Researcher: The target is an F5/8 type C domain-containing protein, or possibly one domain of it: MTFNWVFSGDDNPALKRTCIDLEYSLRPRIMRFLLSRFDVDADFTNFYFDVNVDKQWVSISDKTPKEYAIKISPDFDQAINGSSFSSVA

The starting binder is an antibody Fv: VH: EVQLVQSGAEVKKPGSSVKVSCKASGGTFSSLVLSWVRQAPGQGLEWMGVIITKSGQTNYAQKFQGRVTITADESTSTAYMELSSLRSEDTAVYYCARQPDLISFIGSWGQGTLVTVSS VL: NFMLTQPHSVSESPGKTVTISCTRSSGPSDNFYEQWYQQRPGSAPTTVIYEFFFRRSGVPDRFSGSIDSSSNSASLTISGLKTEDEADYYCQSVDFSEKSLVFGGGTKLTVL

Predicted structure:
């Protein structure tokens, strides 16, 4: 899975640190959700996500093939955006 | 279920190269992410690198950068790991391992290939 | 870059409970992404716990994973120990900046 970081303002070291911290929080959460929809033999490299850093909101990127996006778009927002990103799983 | 079957044991001289194969079955080869992990006798697991078979994109551990080459051949559903300039310290069991993503857990392991480097 | 530290060995009696720790040398205390592998002598590793807490299919429920962010560590707990649990256990994490897998040094479990 690939994250596209969406933000307003300048790309700076503090923003880069924030994106790294968000990846540590979001990647396990998204991986667990994908594993609930697919088995461990699935290929997750086809998934692209847009992460709005300012709003702390994740959406499925249009780069994700439709056949993969359809399988997760139900319940995605509740599973991923339904609680704070700062929580450890 | 993806199954990984590796080539047989090899004995090599110092300064030579070894190329270990890993044949995948039970899935679509172009959708695999494959790591190579080695284990010296009595030692722990050591990650060497990864390939995304679809693109051929690789990433190598810094320790092996310049000595390791990981490749994939879709026509034979086989990945390869080549280690050059072999030393006695390279004596190990070499595993191929399948991951669901580029940086994740390992879902399945090959049986391992013993490579012995002796003079 | 970081390292994962495990105790070299642990031992306990059959029927008892053992906990194997995995401590990260650096990084924020809330940034965990850890798995556990079992390796019996002469065999390839097998995945026991992935994504912190999930057991691989066929792994008994007496195996469990946990995290302790206050000590920057994860743990594998095996309750109701059986002699068949004697093996080496490895934790593994990821380094997102280096795009690499990181293994702990391994722990030899002996069931006395």
């Amino acid at each position: 899975m690939t994250f596209n970081w969406v933000f307003s303002g300048d790309d700076n070291p503090a923003l880069k640190r924030t994106c790294i911290d968000l990846e540590y929080s979001l990647r396990p959460r998204i991986m667990r959700f994908l594993l609930s929809r697919f088995d461990v033999d699935a290929d997750f490299t086809n998934f692209y996500f847009d992460v709005n850093v300012d709003k702390q909101w994740v959406s499925i990127s249009d780069k994700t093939p439709k056949e993969y996006a359809i399988k997760i778009s139900p319940d995605f927002d509740q599973a991923i955006n339904g609680s704070s990103f700062s929580s450890v799983a | 279920e993806v199954q990984l079957v590796q080539s047989g044991a090899e004995v090599k001289k110092p300064g030579s190269s070894v190329k270990v194969s890993c044949k995948a079955s039970g899935g679509t080869f172009s959708s695999l992410v494959l790591s190579w992990v080695r284990q010296a006798p009595g030692q722990g697991l050591e990650w060497m690198g990864v390939i995304i078979t679809k693109s051929g994109q690789t990433n190598y551990a810094q320790k092996f950068q310049g000595r390791v080459t990981i490749t994939a051949d879709e026509s034979t559903s086989t990945a390869y790991m080549e280690l050059s300039s072999l030393r006695s310290e390279d004596t190990a069991v070499y595993y191929c391992a399948r991951q669901p993503d580029l940086i994740s857990f390992i879902g399945s392991w090959g049986q391992g290939t013993l490579v012995t480097v002796s003079s | 870059n970081f390292m994962l530290t495990q105790p070299h060995s642990v031992s306990e009696s059959p029927g008892k409970t053992v906990t194997i720790s995995c401590t990260r040398s650096s990084g924020p205390s809330d940034n965990f992404y850890e798995q556990w592998y079992q390796q019996r002598p002469g065999s390839a590793p097998t995945t026991v716990i992935y994504e912190f807490f999930f057991r691989r299919s066929g792994v008994p429920d007496r195996f469990s994973g946990s995290i302790d962010s206050s000590s920057n560590s994860a743990s594998l707990t095996i309750s109701g120990l059986k002699t068949e649990d004697e093996a080496d256990y490895y934790c593994q994490s990821v380094d997102f900046s280096e795009k690499s897998l990181v293994f702990g040094g391994g722990t030899k479990l002996t069931v006395l």

How does it sit on the target?

Modeller: The structures, and whether each substitution strengthens, weakens or preserves binding, are computed rather than measured. H: and L: mark the binder's heavy and light chains, target residues have no prefix, and each chain is numbered sequentially.

In CDR-H3, H:Arg98 forms a salt bridge with Asp41 and H:Asp101 another with Arg27, while H:Pro100 lies against Phe44. The light chain covers a helical stretch from Glu23 to Leu35, mostly with aromatic side chains, and reaches the loop residue Val40.

Researcher: Call the best design so far the template. What does the first trial, L:Asp30Phe, do?

Modeller: It is predicted to be harmless, with no gain, so the template stays. In CDR-L1, the aspartate grazes Ser86, whereas the phenylalanine rests against Tyr24. That extra aromatic contact apparently adds little.

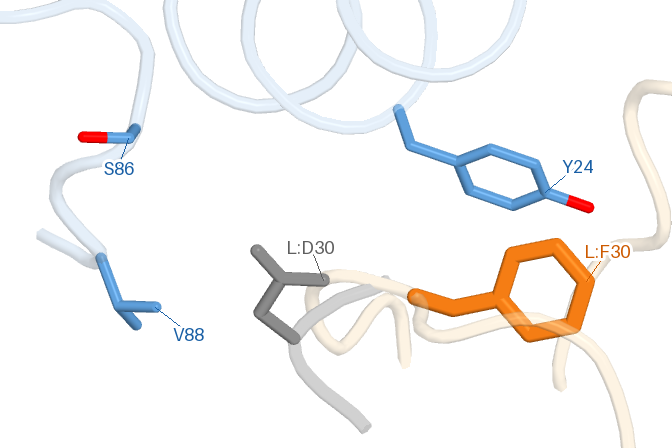
L:Asp30Phe near Tyr24, Ser86 and Val88, with the old side chain gray, the new one orange and target residues blue. Dashes in these pictures mark polar contacts in a single prediction; the text counts only contacts that most of the models share.

Researcher: What about H:Asp101Pro with L:Arg56Met?

Modeller: The pair is a large predicted loss and is dropped. In the template, H:Asp101 pairs with Arg27, hydrogen-bonds to the Met1 backbone and contacts Phe44, while L:Arg56 in CDR-L2 meets Val40. The variant cannot be placed reliably, so its contacts are unknown. Proline removes a charge and may distort the loop, but either substitution could be responsible.

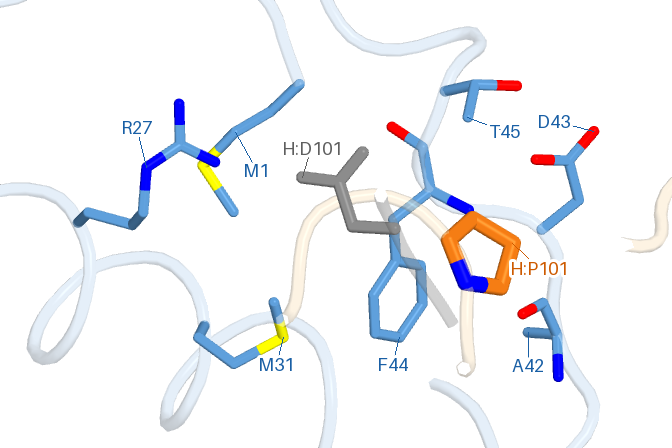
H:Asp101Pro laid onto the template's pose, with target residues including Met1, Arg27 and Phe44.

Researcher: And H:Ile103Leu?

Modeller: This is predicted to be helpful, and the variant becomes the template. The CDR-H3 isoleucine sits against Arg27, which leucine only brushes. The contacts do not explain the improvement.

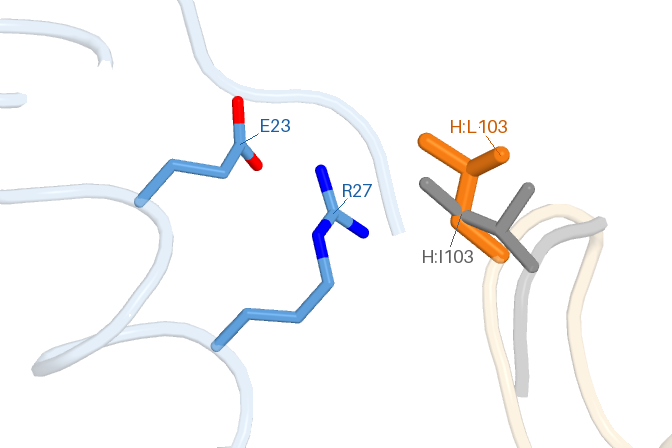
H:Ile103Leu beside Glu23 and Arg27.

Researcher: How do H:Gly107Leu and L:Asp30Ser fare together?

Modeller: They are predicted to stabilize the complex, and both are carried forward. Neither old residue has a steady target contact in the template. Now H:Leu107 in CDR-H3 meets Val40, a plausible hydrophobic match, and L:Ser30 skims Val88. Elsewhere, H:Lys54 gains a salt bridge with Asp43, and H:Arg98 loses its hydrogen bond to the Ala42 backbone. The credit belongs to the pair.

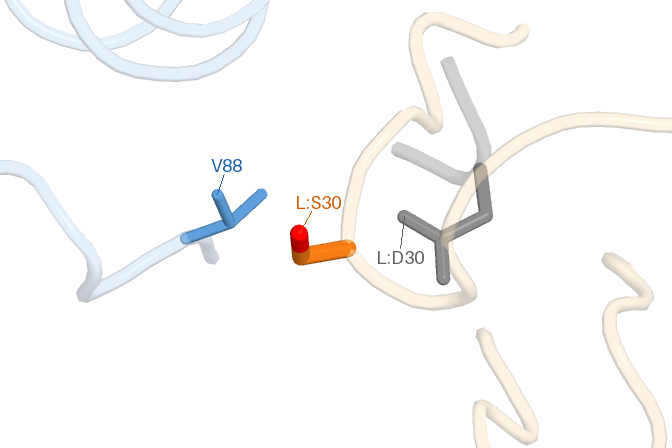
L:Asp30Ser near Val88, with the old binder laid onto the new pose.

Researcher: What happens with L:Phe96Tyr?

Modeller: Predicted binding is about the same, so phenylalanine stays. Either ring in CDR-L3 lies against Glu23, Tyr24 and Arg27. The tyrosine variant adds a backbone hydrogen bond with Tyr24 and some packing elsewhere, but loses the H:Asp101 salt bridge and CDR-L1 hydrogen bonds to Asp21 and Tyr24. These changes may cancel.

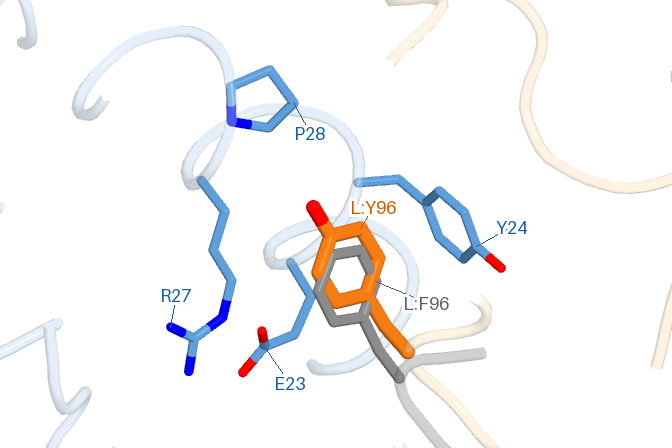
L:Phe96Tyr among Glu23, Tyr24, Arg27 and Pro28.

Researcher: And H:Arg98Leu with H:Leu107Met?

Modeller: That variant is expected to be a much weaker binder and is set aside. H:Arg98 holds Asp41 through a salt bridge and a hydrogen bond to its backbone, while leucine makes no lasting contact. Polar contacts from H:Lys54 and L:Asn31 also disappear. Since H:Met107 still meets Val40, losing the arginine is the likelier cause, though it is not isolated.

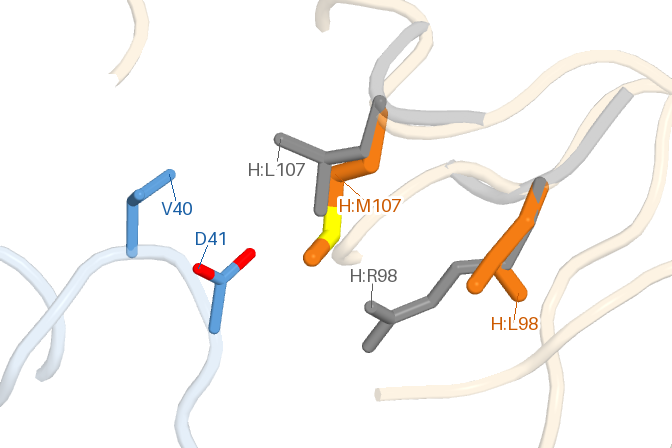
H:Arg98Leu and H:Leu107Met by Val40 and Asp41, with the old binder laid onto the new pose.

Researcher: What comes of H:Ser31Asn with L:Phe53Asp?

Modeller: They give a predicted gain, and both enter the template. In CDR-H1, asparagine keeps serine's contact with Asp43 and adds a hydrogen bond to Thr45. In CDR-L2, a phenylalanine that only grazes Arg32 and Ala89 gives way to an aspartate that forms a salt bridge with Arg32. L:Phe54 also gains contact with Leu35, while H:Lys54 loses its links to Asp43, Thr45 and Asn46. Either new polar pairing could contribute.

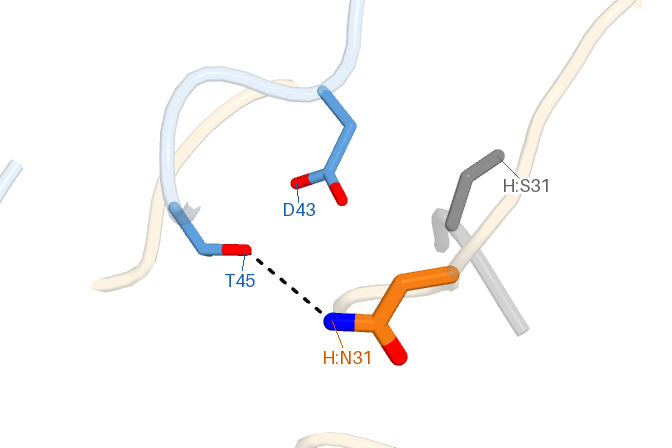
H:Ser31Asn beside Asp43 and Thr45.

Researcher: What does L:Phe32Leu do?

Modeller: It is level by the score and is not adopted. A faint CDR-L1 contact with Tyr24 disappears, suggesting that this ring matters little. The H:Asp101 salt bridge also drops out, again without evident cost.

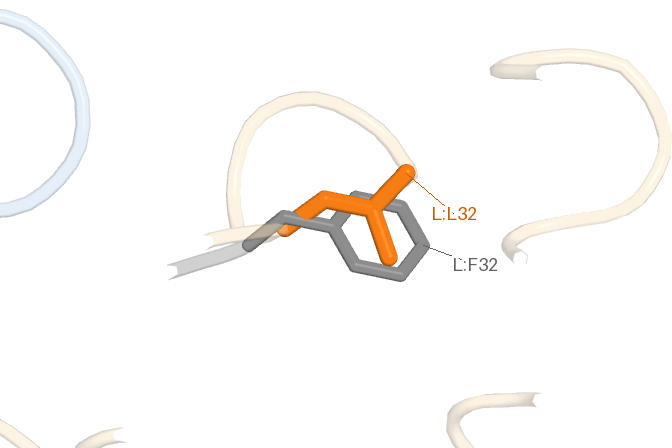
L:Phe32Leu, with no target residue close enough to be drawn.

Researcher: How about H:Asn31Arg with H:Leu103Asp?

Modeller: The combination is predicted to be harmful, so the template stands. Arginine keeps the Asp43 contact but lacks the hydrogen bond to Thr45. H:Asp103 puts a negative charge near Glu23, which leucine only brushes, so repulsion may contribute. Elsewhere, L:Lys99 pairs with Glu23 but also approaches the positive Arg27.

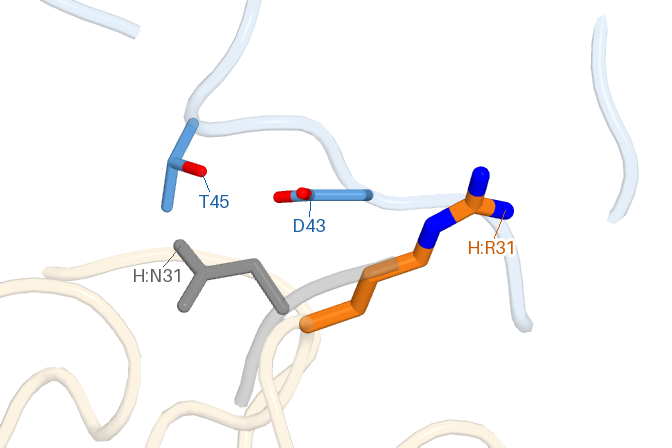
H:Asn31Arg beside Asp43 and Thr45.

Researcher: And H:Asn31Arg with L:Phe54Lys?

Modeller: This is a predicted loss too, and neither is kept. The Thr45 hydrogen bond is again missing. In CDR-L2, L:Phe54 lies against Arg32 and Leu35; lysine gives up Leu35 and sets a like charge beside Arg32. Both trials containing H:Asn31Arg carry a possible repulsion as well, so its own cost is unresolved.

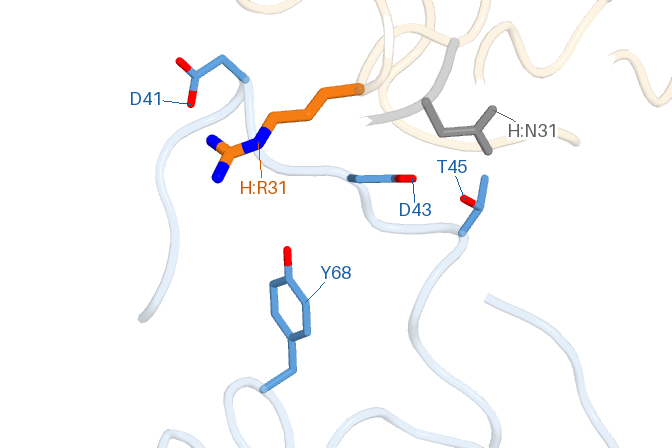
H:Asn31Arg with Asp41, Asp43, Thr45 and Tyr68.

Researcher: What is the effect of L:Asp95Trp?

Modeller: It is inferior by the score, and aspartate stays. Both residues make only slight contact with Tyr24 from CDR-L3, so the contacts offer no explanation.

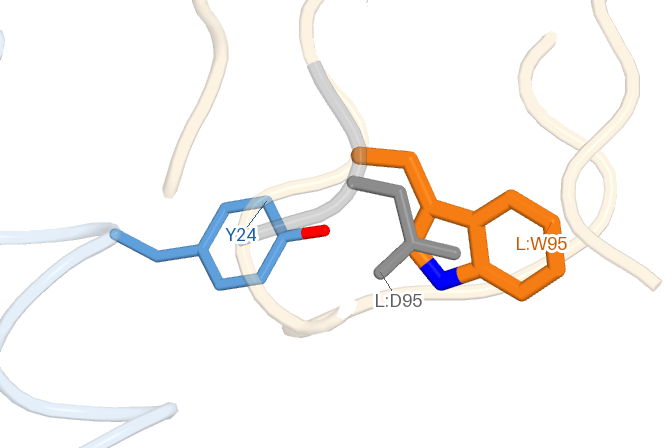
L:Asp95Trp near Tyr24.

Researcher: What about H:Pro100Asn with L:Tyr33Asn?

Modeller: The pair is predicted to be harmless, though it does not replace the template. Proline's packing and backbone hydrogen bond with Phe44 give way to light contacts with Met31, Val40, Ala42 and Phe44. In CDR-L1, L:Asn33 meets Pro28 as the tyrosine does. H:Asn31 loses its Thr45 bond, but H:Ile52 reaches Thr45 and H:Lys54 regains Asp43 and Asn46, which may compensate.

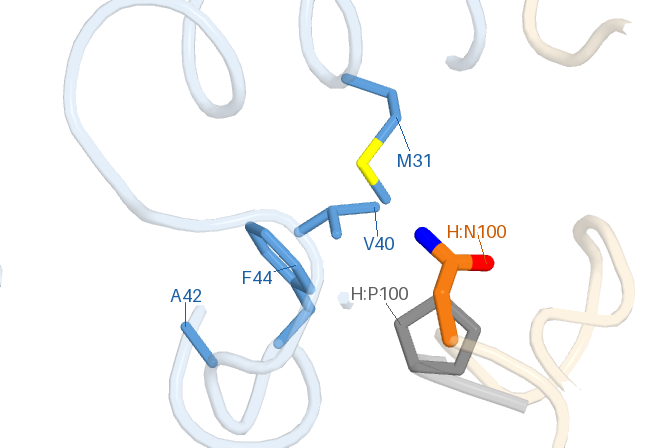
H:Pro100Asn among Met31, Val40, Ala42 and Phe44.

Researcher: And H:Leu103Thr with L:Ser30Asp?

Modeller: Little change in binding is expected, and the template holds. Threonine brushes Arg27 as leucine does, and the restored aspartate skims Val88 as serine does. Only faint contacts with Glu23 and Tyr24 go, which fits two peripheral positions.

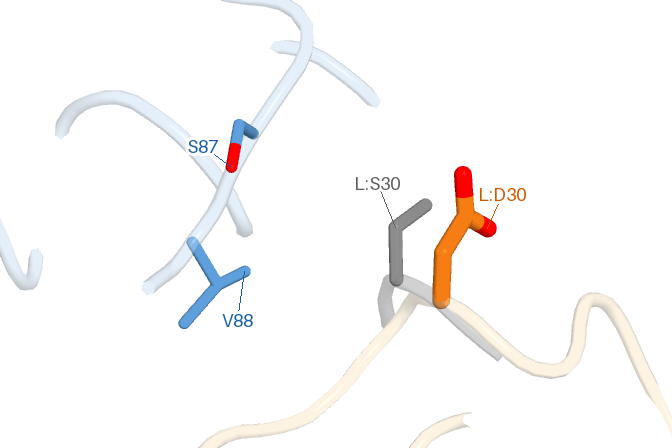
L:Ser30Asp near Ser87 and Val88.

Researcher: How do H:Thr28Asp and L:Tyr50Phe fare?

Modeller: They are predicted to destabilize the complex and are dropped. Neither threonine nor aspartate at that CDR-H1 position contacts the target steadily, and the framework ring at L:50 meets Leu35 and Val40 with or without its hydroxyl. H:Asn31 loses its Thr45 bond, but an earlier variant tolerates that, so the cause is unclear.

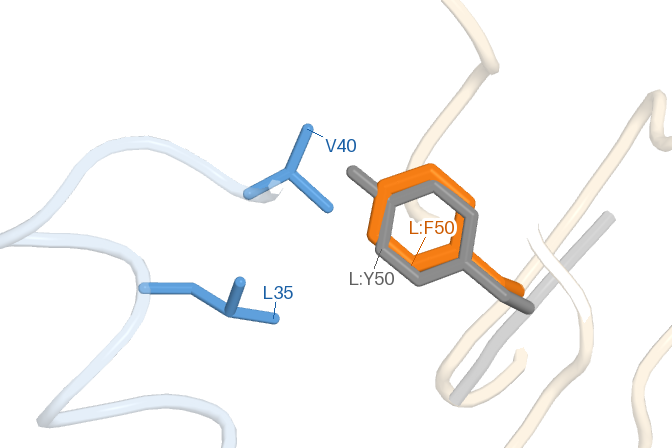
L:Tyr50Phe beside Leu35 and Val40.

Researcher: What does H:Asp101Asn do?

Modeller: It brings a large predicted loss, so aspartate stays. Asparagine keeps the Met1 backbone hydrogen bond and the Phe44 contact, but loses the Arg27 salt bridge and the Met31 contact. H:Arg98 also stops resting against Asp41, and new packing at Met1, Ser25 and Met31 does not appear to compensate. The two side chains are similar in size, which points to the charge. Yet the bridge vanishes harmlessly in variants that retain aspartate, so the carboxylate may matter beyond that one pairing.

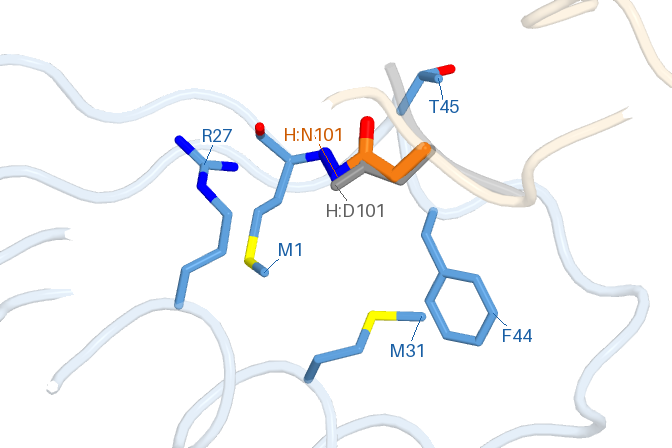
H:Asp101Asn among Met1, Arg27, Met31, Phe44 and Thr45.

Researcher: And L:Asp95Ala with L:Ser97Ile?

Modeller: This variant is expected to be a weaker binder and is not kept. Alanine grazes Tyr24 as aspartate does, and isoleucine meets Ile20 as serine does, so the contacts leave the result unexplained. Taken with L:Asp95Trp, it suggests that the aspartate may support the shape of CDR-L3, although isoleucine could share the blame.

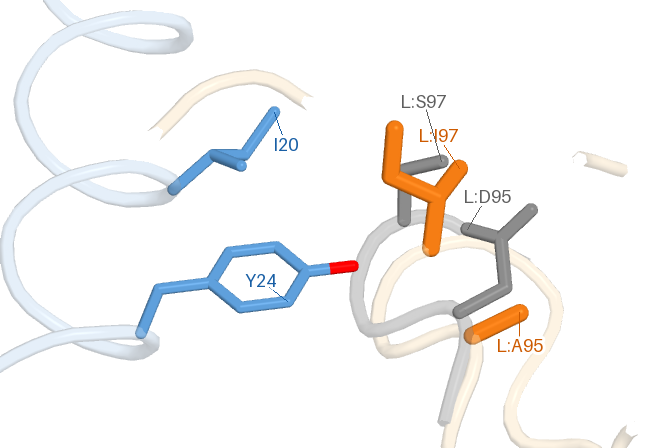
L:Ser97Ile and L:Asp95Ala near Ile20 and Tyr24.

Researcher: Which design is best overall?

Modeller: It is the template carrying H:Ser31Asn, H:Ile103Leu, H:Gly107Leu, L:Asp30Ser and L:Phe53Asp: VH: EVQLVQSGAEVKKPGSSVKVSCKASGGTFSNLVLSWVRQAPGQGLEWMGVIITKSGQTNYAQKFQGRVTITADESTSTAYMELSSLRSEDTAVYYCARQPDLLSFILSWGQGTLVTVSS VL: NFMLTQPHSVSESPGKTVTISCTRSSGPSSNFYEQWYQQRPGSAPTTVIYEFDFRRSGVPDRFSGSIDSSSNSASLTISGLKTEDEADYYCQSVDFSEKSLVFGGGTKLTVL

It is expected to be a much stronger binder than the start, and its interface is modelled with confidence.

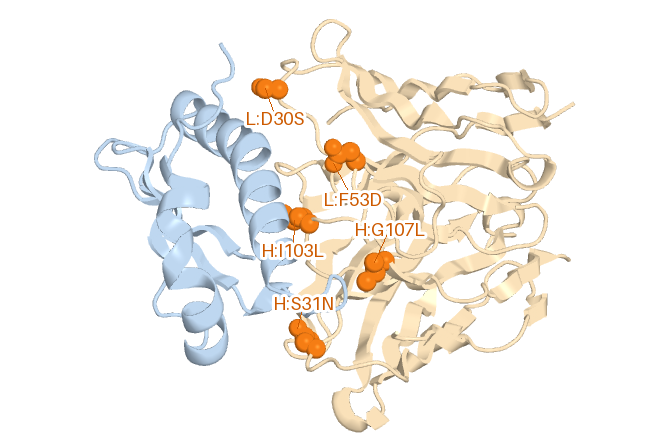
The whole final complex, with the target pale blue, the binder pale orange and side chains that differ from the start as orange spheres.

Researcher: What does this target want from a binder?

Modeller: The predictions favor complementary charges in CDR-H3: aspartate at H:101 near Arg27, which has the most direct evidence, and arginine at H:98 facing Asp41. Around them, they favor hydrophobic side chains at H:105 and H:107 against Val40, and aromatic rings at L:50, L:54 and L:96 along the helical surface. Asparagine at H:31 for Thr45 and aspartate at L:53 for Arg32 are supported as a pair. Leucine is preferred to isoleucine at H:103, while L:30 and L:32 appear tolerant.

They argue against neutralizing H:Asp101 or replacing L:Asp95, despite the latter's slight contact. Paired trials also caution against removing H:Arg98, or placing an acid near Glu23 or a base near Arg32.